The binder covered a patch on the FlgD Ig-like domain-containing protein from an unclassified Elusimicrobiota bacterium. Strands bearing leucine, methionine, tyrosine, serine and threonine side chains formed its floor, and loops with acidic and basic residues lined its rim. The binder was a nanobody (VHH) of 114 residues, numbered here sequentially, as is the target. Nothing was made or assayed in a laboratory: all structures and effects on binding were computed.

Target sequence: MAALAILCAGTLRAEGNPVQYLPGMAASGGLPREIITDLTNYPNPFDSRKPGMEGQTLISYMLAKDAKVSVEVYGLLGHRVRSWEFTAGANGGRQGSNLITWDGTNDAGRKVSKGGYLAQIVIETPETTVTAVRKIGVIH

Starting nanobody: QVQLVETGGGLVQPGGSLRLSCTASGFTFSFRDMTWYRQAPGKQRELVAVISQDGDTKNYTDSVRGRFTISRDNTKNMVYLQMNSLKPEDTAVYYCNVFINDSWGQGTQVTVSS

The nanobody's CDR1 and CDR2 loops met the target around Arg94 to Leu99, while CDR3 lay across the strands and framework residues reached Tyr42 and the loop from Pro51 to Glu54. Each design was a single substitution in the running best, initially the starting nanobody.

## Design 1: p.Asp33Phe

Asp33, in CDR1, rested against the target's Ser97 and shared a backbone hydrogen bond with it. Phenylalanine in its place was predicted to impair binding. No reliable complex emerged, so the cause was uncertain, but a large, uncharged ring may have suited this polar contact poorly.

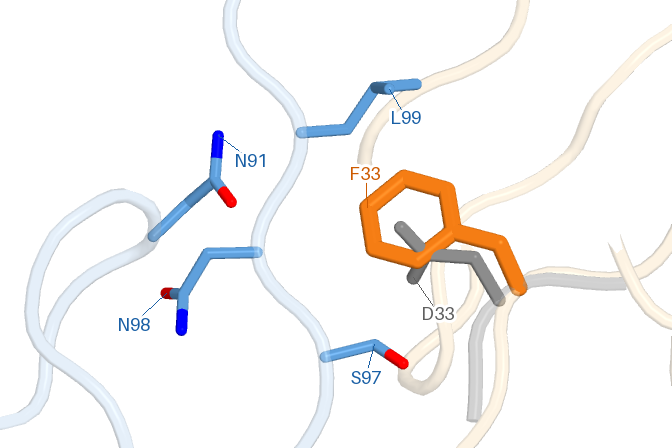
The p.Asp33Phe site with target Ser97, Asn98 and Leu99, showing the old side chain in gray, the new one in orange and target residues in blue. These views use one predicted model apiece and draw its polar contacts as dashes; the text goes by what most predictions agree on, which may be fewer bonds.

## Design 2: p.Phe31Ser

The CDR1 residue Phe31 lay against the target's Gln95 and Gly96, and its backbone was hydrogen-bonded to Ser97. The serine variant was predicted to bind more weakly and could not be placed with confidence. Glycine leaves a loop's backbone exposed for a flat ring to cover, and serine was probably too small to do so.

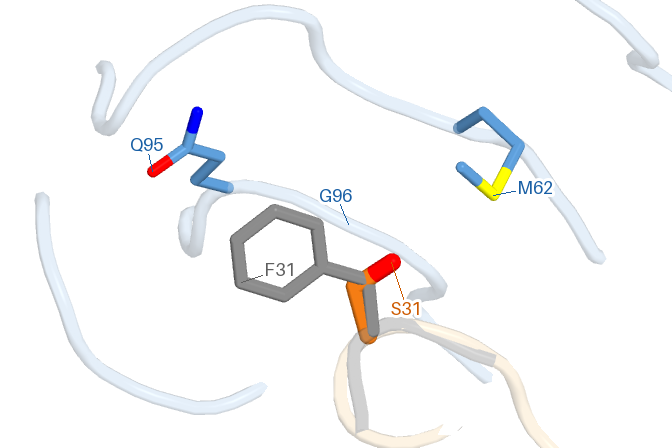
The p.Phe31Ser variant laid onto the earlier pose, with target Met62, Gln95 and Gly96.

## Design 3: p.Arg32Ile

Arg32, also in CDR1, touched the target's Met62 and formed a hydrogen bond with Ser97. With isoleucine, the design ranked about level, and the running best stayed as it was. Ile32 kept the Met62 contact without the hydrogen bond; elsewhere, binder Val2 met target Pro23 and binder Phe31 left Gly96. Nonpolar contact with methionine, which arginine's long stem can also supply, apparently sufficed.

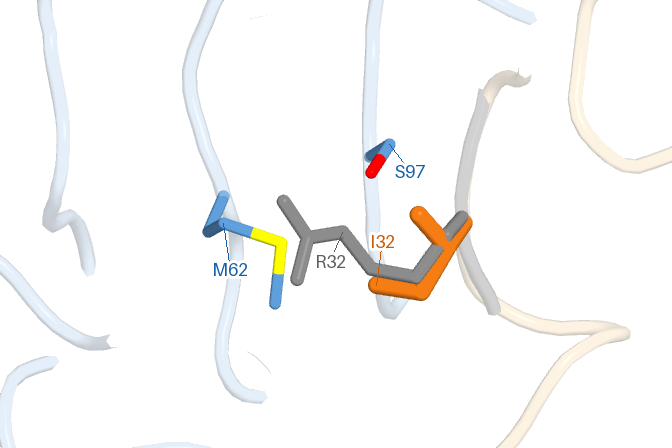
The p.Arg32Ile site with target Met62 and Ser97, the earlier binder laid onto the new pose.

## Design 4: p.Phe99Trp

In CDR3, Phe99 sat on the target's Leu58, Ser60 and Leu99. Enlarging it to tryptophan was computed to be unfavorable. The variant had no dependable pose, though a plausible reading was that this partly hydrophobic surface fitted phenylalanine's shape better than a fused double ring.

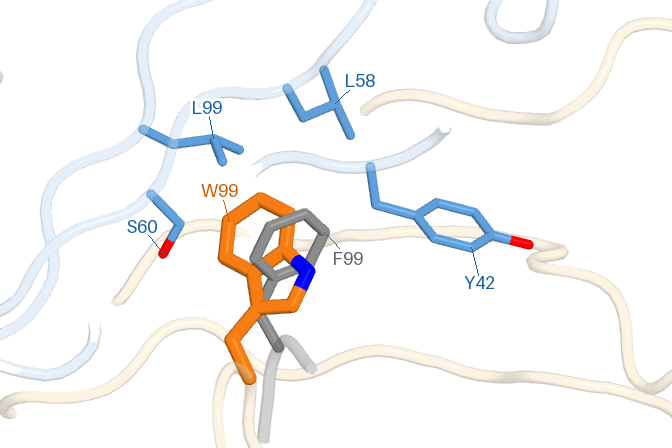
The p.Phe99Trp variant superposed on the earlier pose, with target Tyr42, Leu58, Ser60 and Leu99.

## Design 5: p.Asp33Lys

Lysine reversed the charge of binder Asp33, the neighbor and hydrogen-bond partner of target Ser97. A large predicted loss followed, and the binding mode was left unresolved. Being polar was seemingly not enough here: the position may have needed the carboxylate itself.

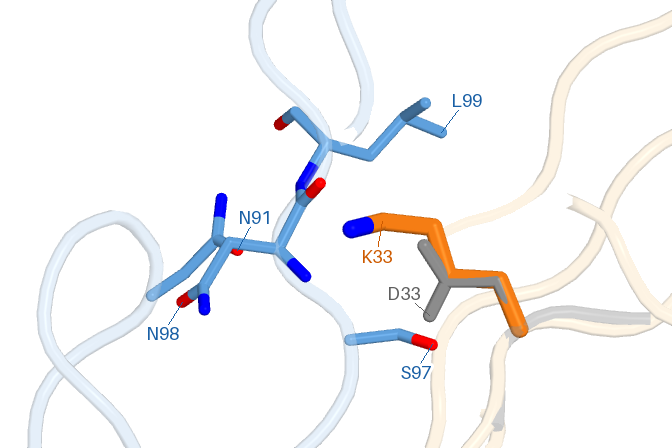
The p.Asp33Lys variant laid onto the earlier pose, near target Asn91, Ser97, Asn98 and Leu99.

## Design 6: p.Ile100Leu

Ile100 of CDR3 leaned on the target's Thr40 and Tyr42. Its isomer leucine was predicted to improve binding, and this design became the running best. Leu100 touched the same residues, so the contacts did not explain the gain; moving the side chain's branch point may have eased the fit.

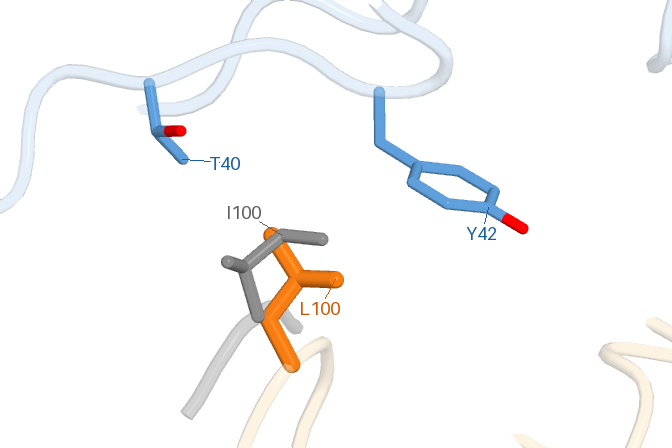
The p.Ile100Leu substitution beside target Thr40 and Tyr42.

## Design 7: p.Phe27Met

Phe27, in CDR1, only grazed the target's Gly29. Methionine left predicted binding essentially unchanged and was not carried forward. Met27 made no lasting contact with the target, although binder Val50 now reached Leu58. The position probably lay too far toward the periphery to matter much.

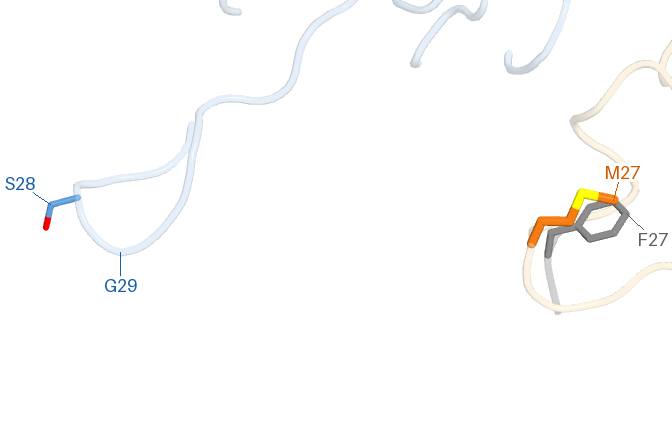
The p.Phe27Met substitution near target Ser28 and Gly29.

## Design 8: p.Asp33Pro

In the running best, binder Asp33 still lay against target Ser97. Proline there was predicted to impair binding severely, and no trustworthy arrangement of the complex was found. Besides removing the acid, proline restricts the backbone and has no amide hydrogen to donate, any of which could have disturbed the fit to Ser97.

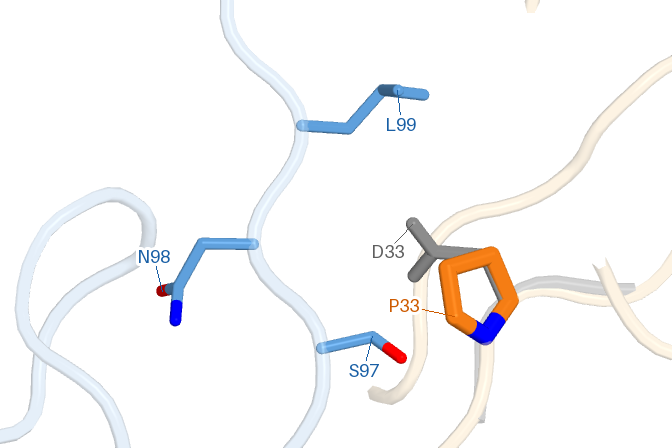
The p.Asp33Pro variant superposed on the earlier pose, with target Ser97, Asn98 and Leu99.

## Design 9: p.Leu100Thr

Binder Leu100, in contact with the target's Thr40 and Tyr42, gave way to the smaller, polar threonine. The design ranked higher and took over as the running best. Thr100 kept Thr40 but exchanged Tyr42 for Asp38, while binder Phe99 lost touch with Leu58. A hydroxyl group was likely a better neighbor for this polar, acidic edge than the hydrocarbon of leucine or isoleucine.

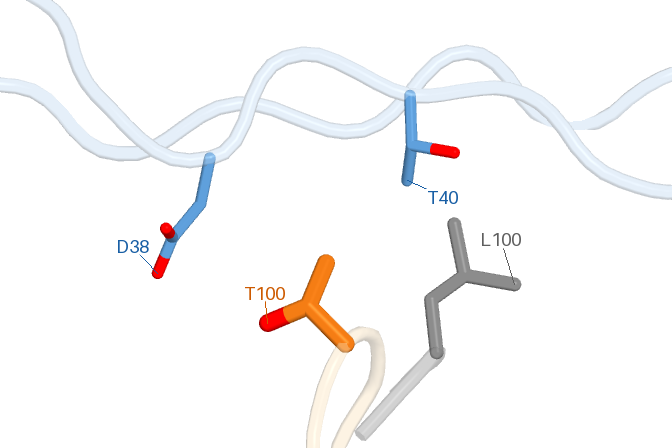
The p.Leu100Thr site with target Asp38 and Thr40, the earlier binder laid onto the new pose.

## Design 10: p.Phe31Pro

Proline replaced binder Phe31, which covered the target's Gln95 and Gly96 and bonded through its backbone to Ser97. The variant was predicted to bind much more weakly. Pro31 preserved the backbone bonding but no longer covered the loop. Binder Arg32 also lost its hydrogen bond to Ser97, and binder Val50 gained contact with Leu99. Together with the serine result, this suggested that the aromatic ring supplied something the backbone alone could not.

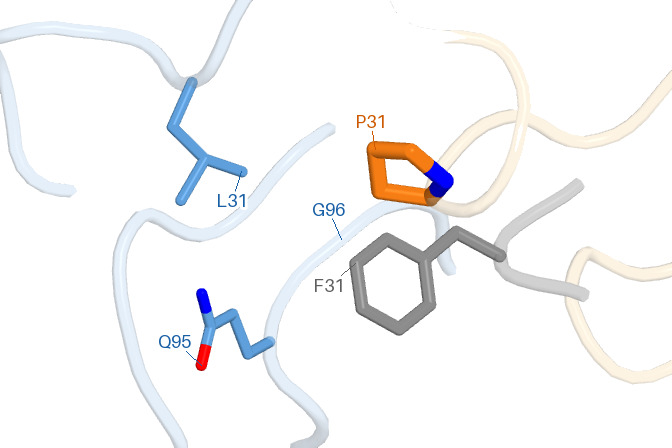
The p.Phe31Pro substitution with target Leu31, Gln95 and Gly96.

## Design 11: p.Asp33Leu

Leucine offered a branched shape like that of binder Asp33, which touched and hydrogen-bonded to target Ser97, but without the charge. It was computed to be strongly unfavorable, and the nanobody's placement was uncertain. Since leucine is far less bulky than phenylalanine, the missing acid seemed a likelier cause than size.

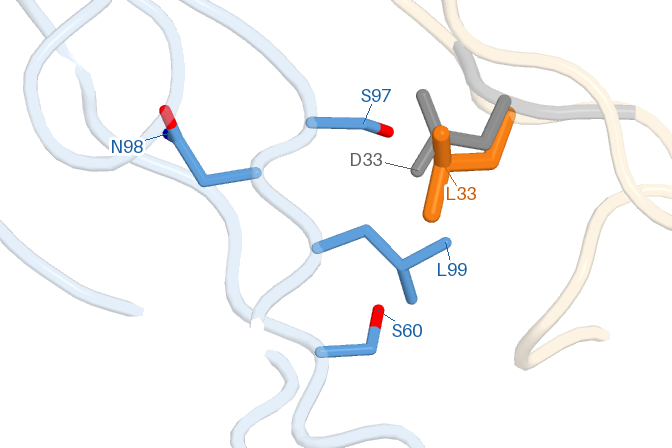
The p.Asp33Leu variant laid onto the earlier pose, with target Ser60, Ser97, Asn98 and Leu99.

## Design 12: p.Phe99Met

At this stage, binder Phe99 rested chiefly on target Ser60. Substituting methionine gave a predicted loss. Met99 reached Thr40 and Leu58 instead of Ser60, but these contacts evidently did not compensate. With tryptophan also disfavored, the site appeared to prefer a rigid, flat side chain of phenylalanine's size.

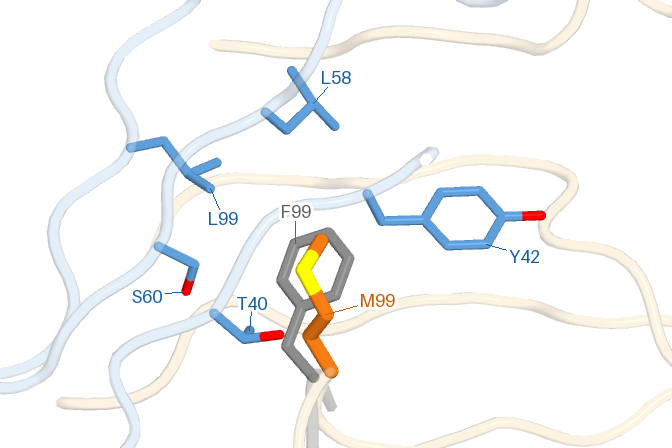
The p.Phe99Met substitution among target Thr40, Tyr42, Leu58, Ser60 and Leu99.

## Design 13: p.Gln53Glu

Gln53, in CDR2, lay along the target's Arg94 and hydrogen-bonded to the backbone of Gln95 and Ser97. The glutamate variant ranked far lower, with no well-defined complex. An acid might have been expected to suit the arginine, but binder Asp54 already paired with it. Glutamate also lacks glutamine's amide NH2, so it probably forfeited hydrogen bonding to backbone carbonyls.

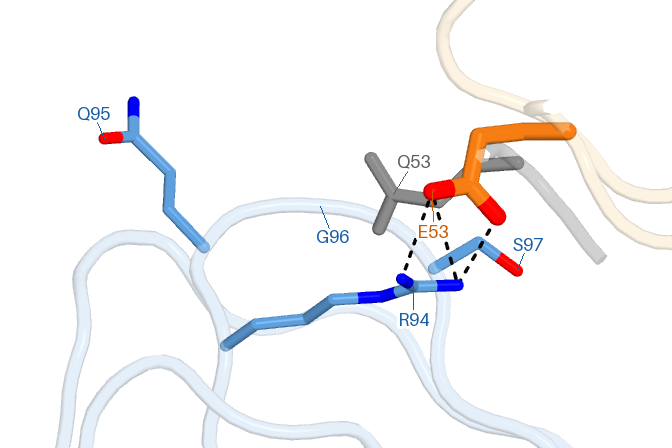
The p.Gln53Glu substitution beside target Arg94, Gln95, Gly96 and Ser97.

## Design 14: p.Asp33Glu

Binder Asp33, set against target Ser97 with a backbone hydrogen bond, was lengthened by a methylene group to glutamate. This design was predicted to bind more tightly and became the running best. Glu33 kept the backbone bond, added side-chain hydrogen bonding to Ser97 and touched target Leu99. Binder Val50 and Phe99 both gained contact with Leu58, whereas Arg32 lost its hydrogen bond to Ser97 and Phe31 lost part of its bonding there. The longer arm probably positioned the carboxylate better while offering some nonpolar surface to the leucine.

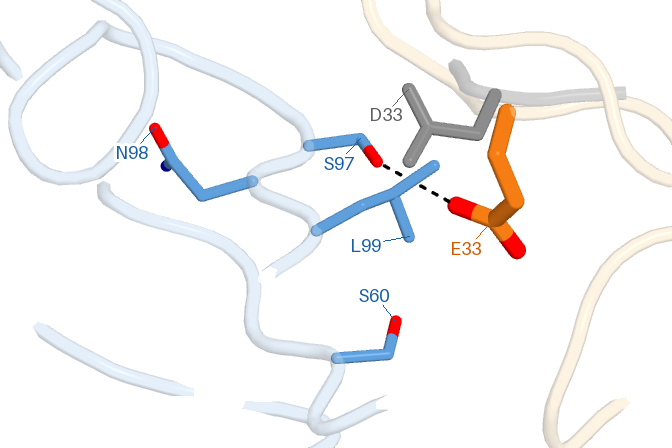
The p.Asp33Glu substitution with target Ser60, Ser97, Asn98 and Leu99.

## Design 15: p.Glu33Asn

Binder Glu33, hydrogen-bonded to target Ser97 and touching Leu99, was exchanged for the shorter, neutral asparagine. The result was a large predicted loss. Asn33 merely rested against Ser97, and binder Thr100 lost its contact and hydrogen bond with Asp38. Hydrogen bonds regained from binder Phe31 to Ser97 and from binder Asn59 to Gln56 did not offset this. Because asparagine is close to aspartate in size, the result pointed to a need for the acid, although no salt bridge was seen to explain it.

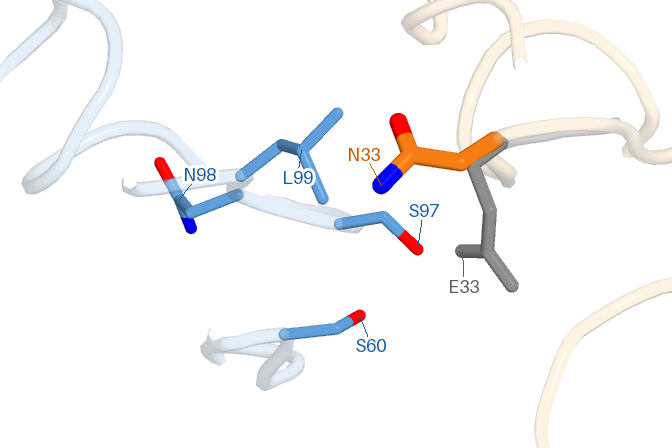
The p.Glu33Asn substitution with target Ser60, Ser97, Asn98 and Leu99.

## Design 16: p.Arg32Trp

Binder Arg32 by now formed a salt bridge with the target's Asp38 while still touching Met62. Tryptophan was predicted to impair binding greatly and yielded no credible pose. The lost charge pair may have contributed, but isoleucine had been tolerated in the starting nanobody, so the bulk of the rigid indole was also a likely culprit.

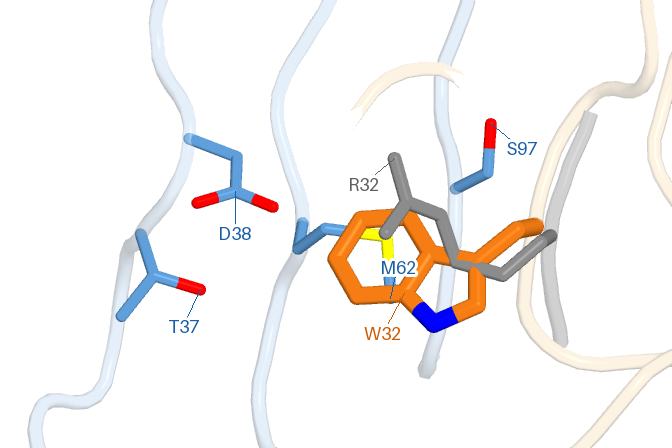
The p.Arg32Trp variant laid onto the earlier pose, with target Thr37, Asp38, Met62 and Ser97.

## The resulting nanobody

The best design overall was design 14, which combined p.Asp33Glu with p.Ile100Thr, the latter reached by way of leucine. It ranked far higher than the starting nanobody, and its interface was predicted with confidence.

Final sequence: QVQLVETGGGLVQPGGSLRLSCTASGFTFSFREMTWYRQAPGKQRELVAVISQDGDTKNYTDSVRGRFTISRDNTKNMVYLQMNSLKPEDTAVYYCNVFTNDSWGQGTQVTVSS

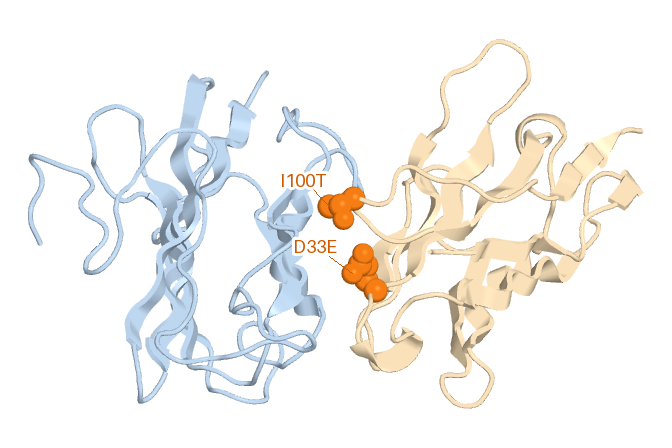
The final complex, with the target in pale blue, the binder in pale orange and the side chains that differ from the start as orange spheres.

The predictions favored a binder that closely engaged the target's Arg94 to Leu99 segment. That meant phenylalanine at binder position 31 to cover Gln95 and Gly96, an acid at 33, preferably glutamate, to meet Ser97 and Leu99, and glutamine at 53 to bond with the target backbone. Over the strands, they favored phenylalanine at 99 against Leu58 and Ser60, and a small hydroxyl-bearing threonine at 100 beside Asp38 and Thr40. Arginine at 32 served both Met62 and Asp38, though isoleucine had done about as well earlier. The salt bridge from binder Asp54 to Arg94 and the contacts of binder Leu47, Val50, Asn59, Thr61 and Asp62 completed the modelled interface but were never probed by substitution.

The changes to avoid, by these predictions, were removing the acid at 33, replacing the ring at 31 with a small residue, putting an acid at 53, placing tryptophan at 32 or 99, and trading the ring at 99 for flexible methionine.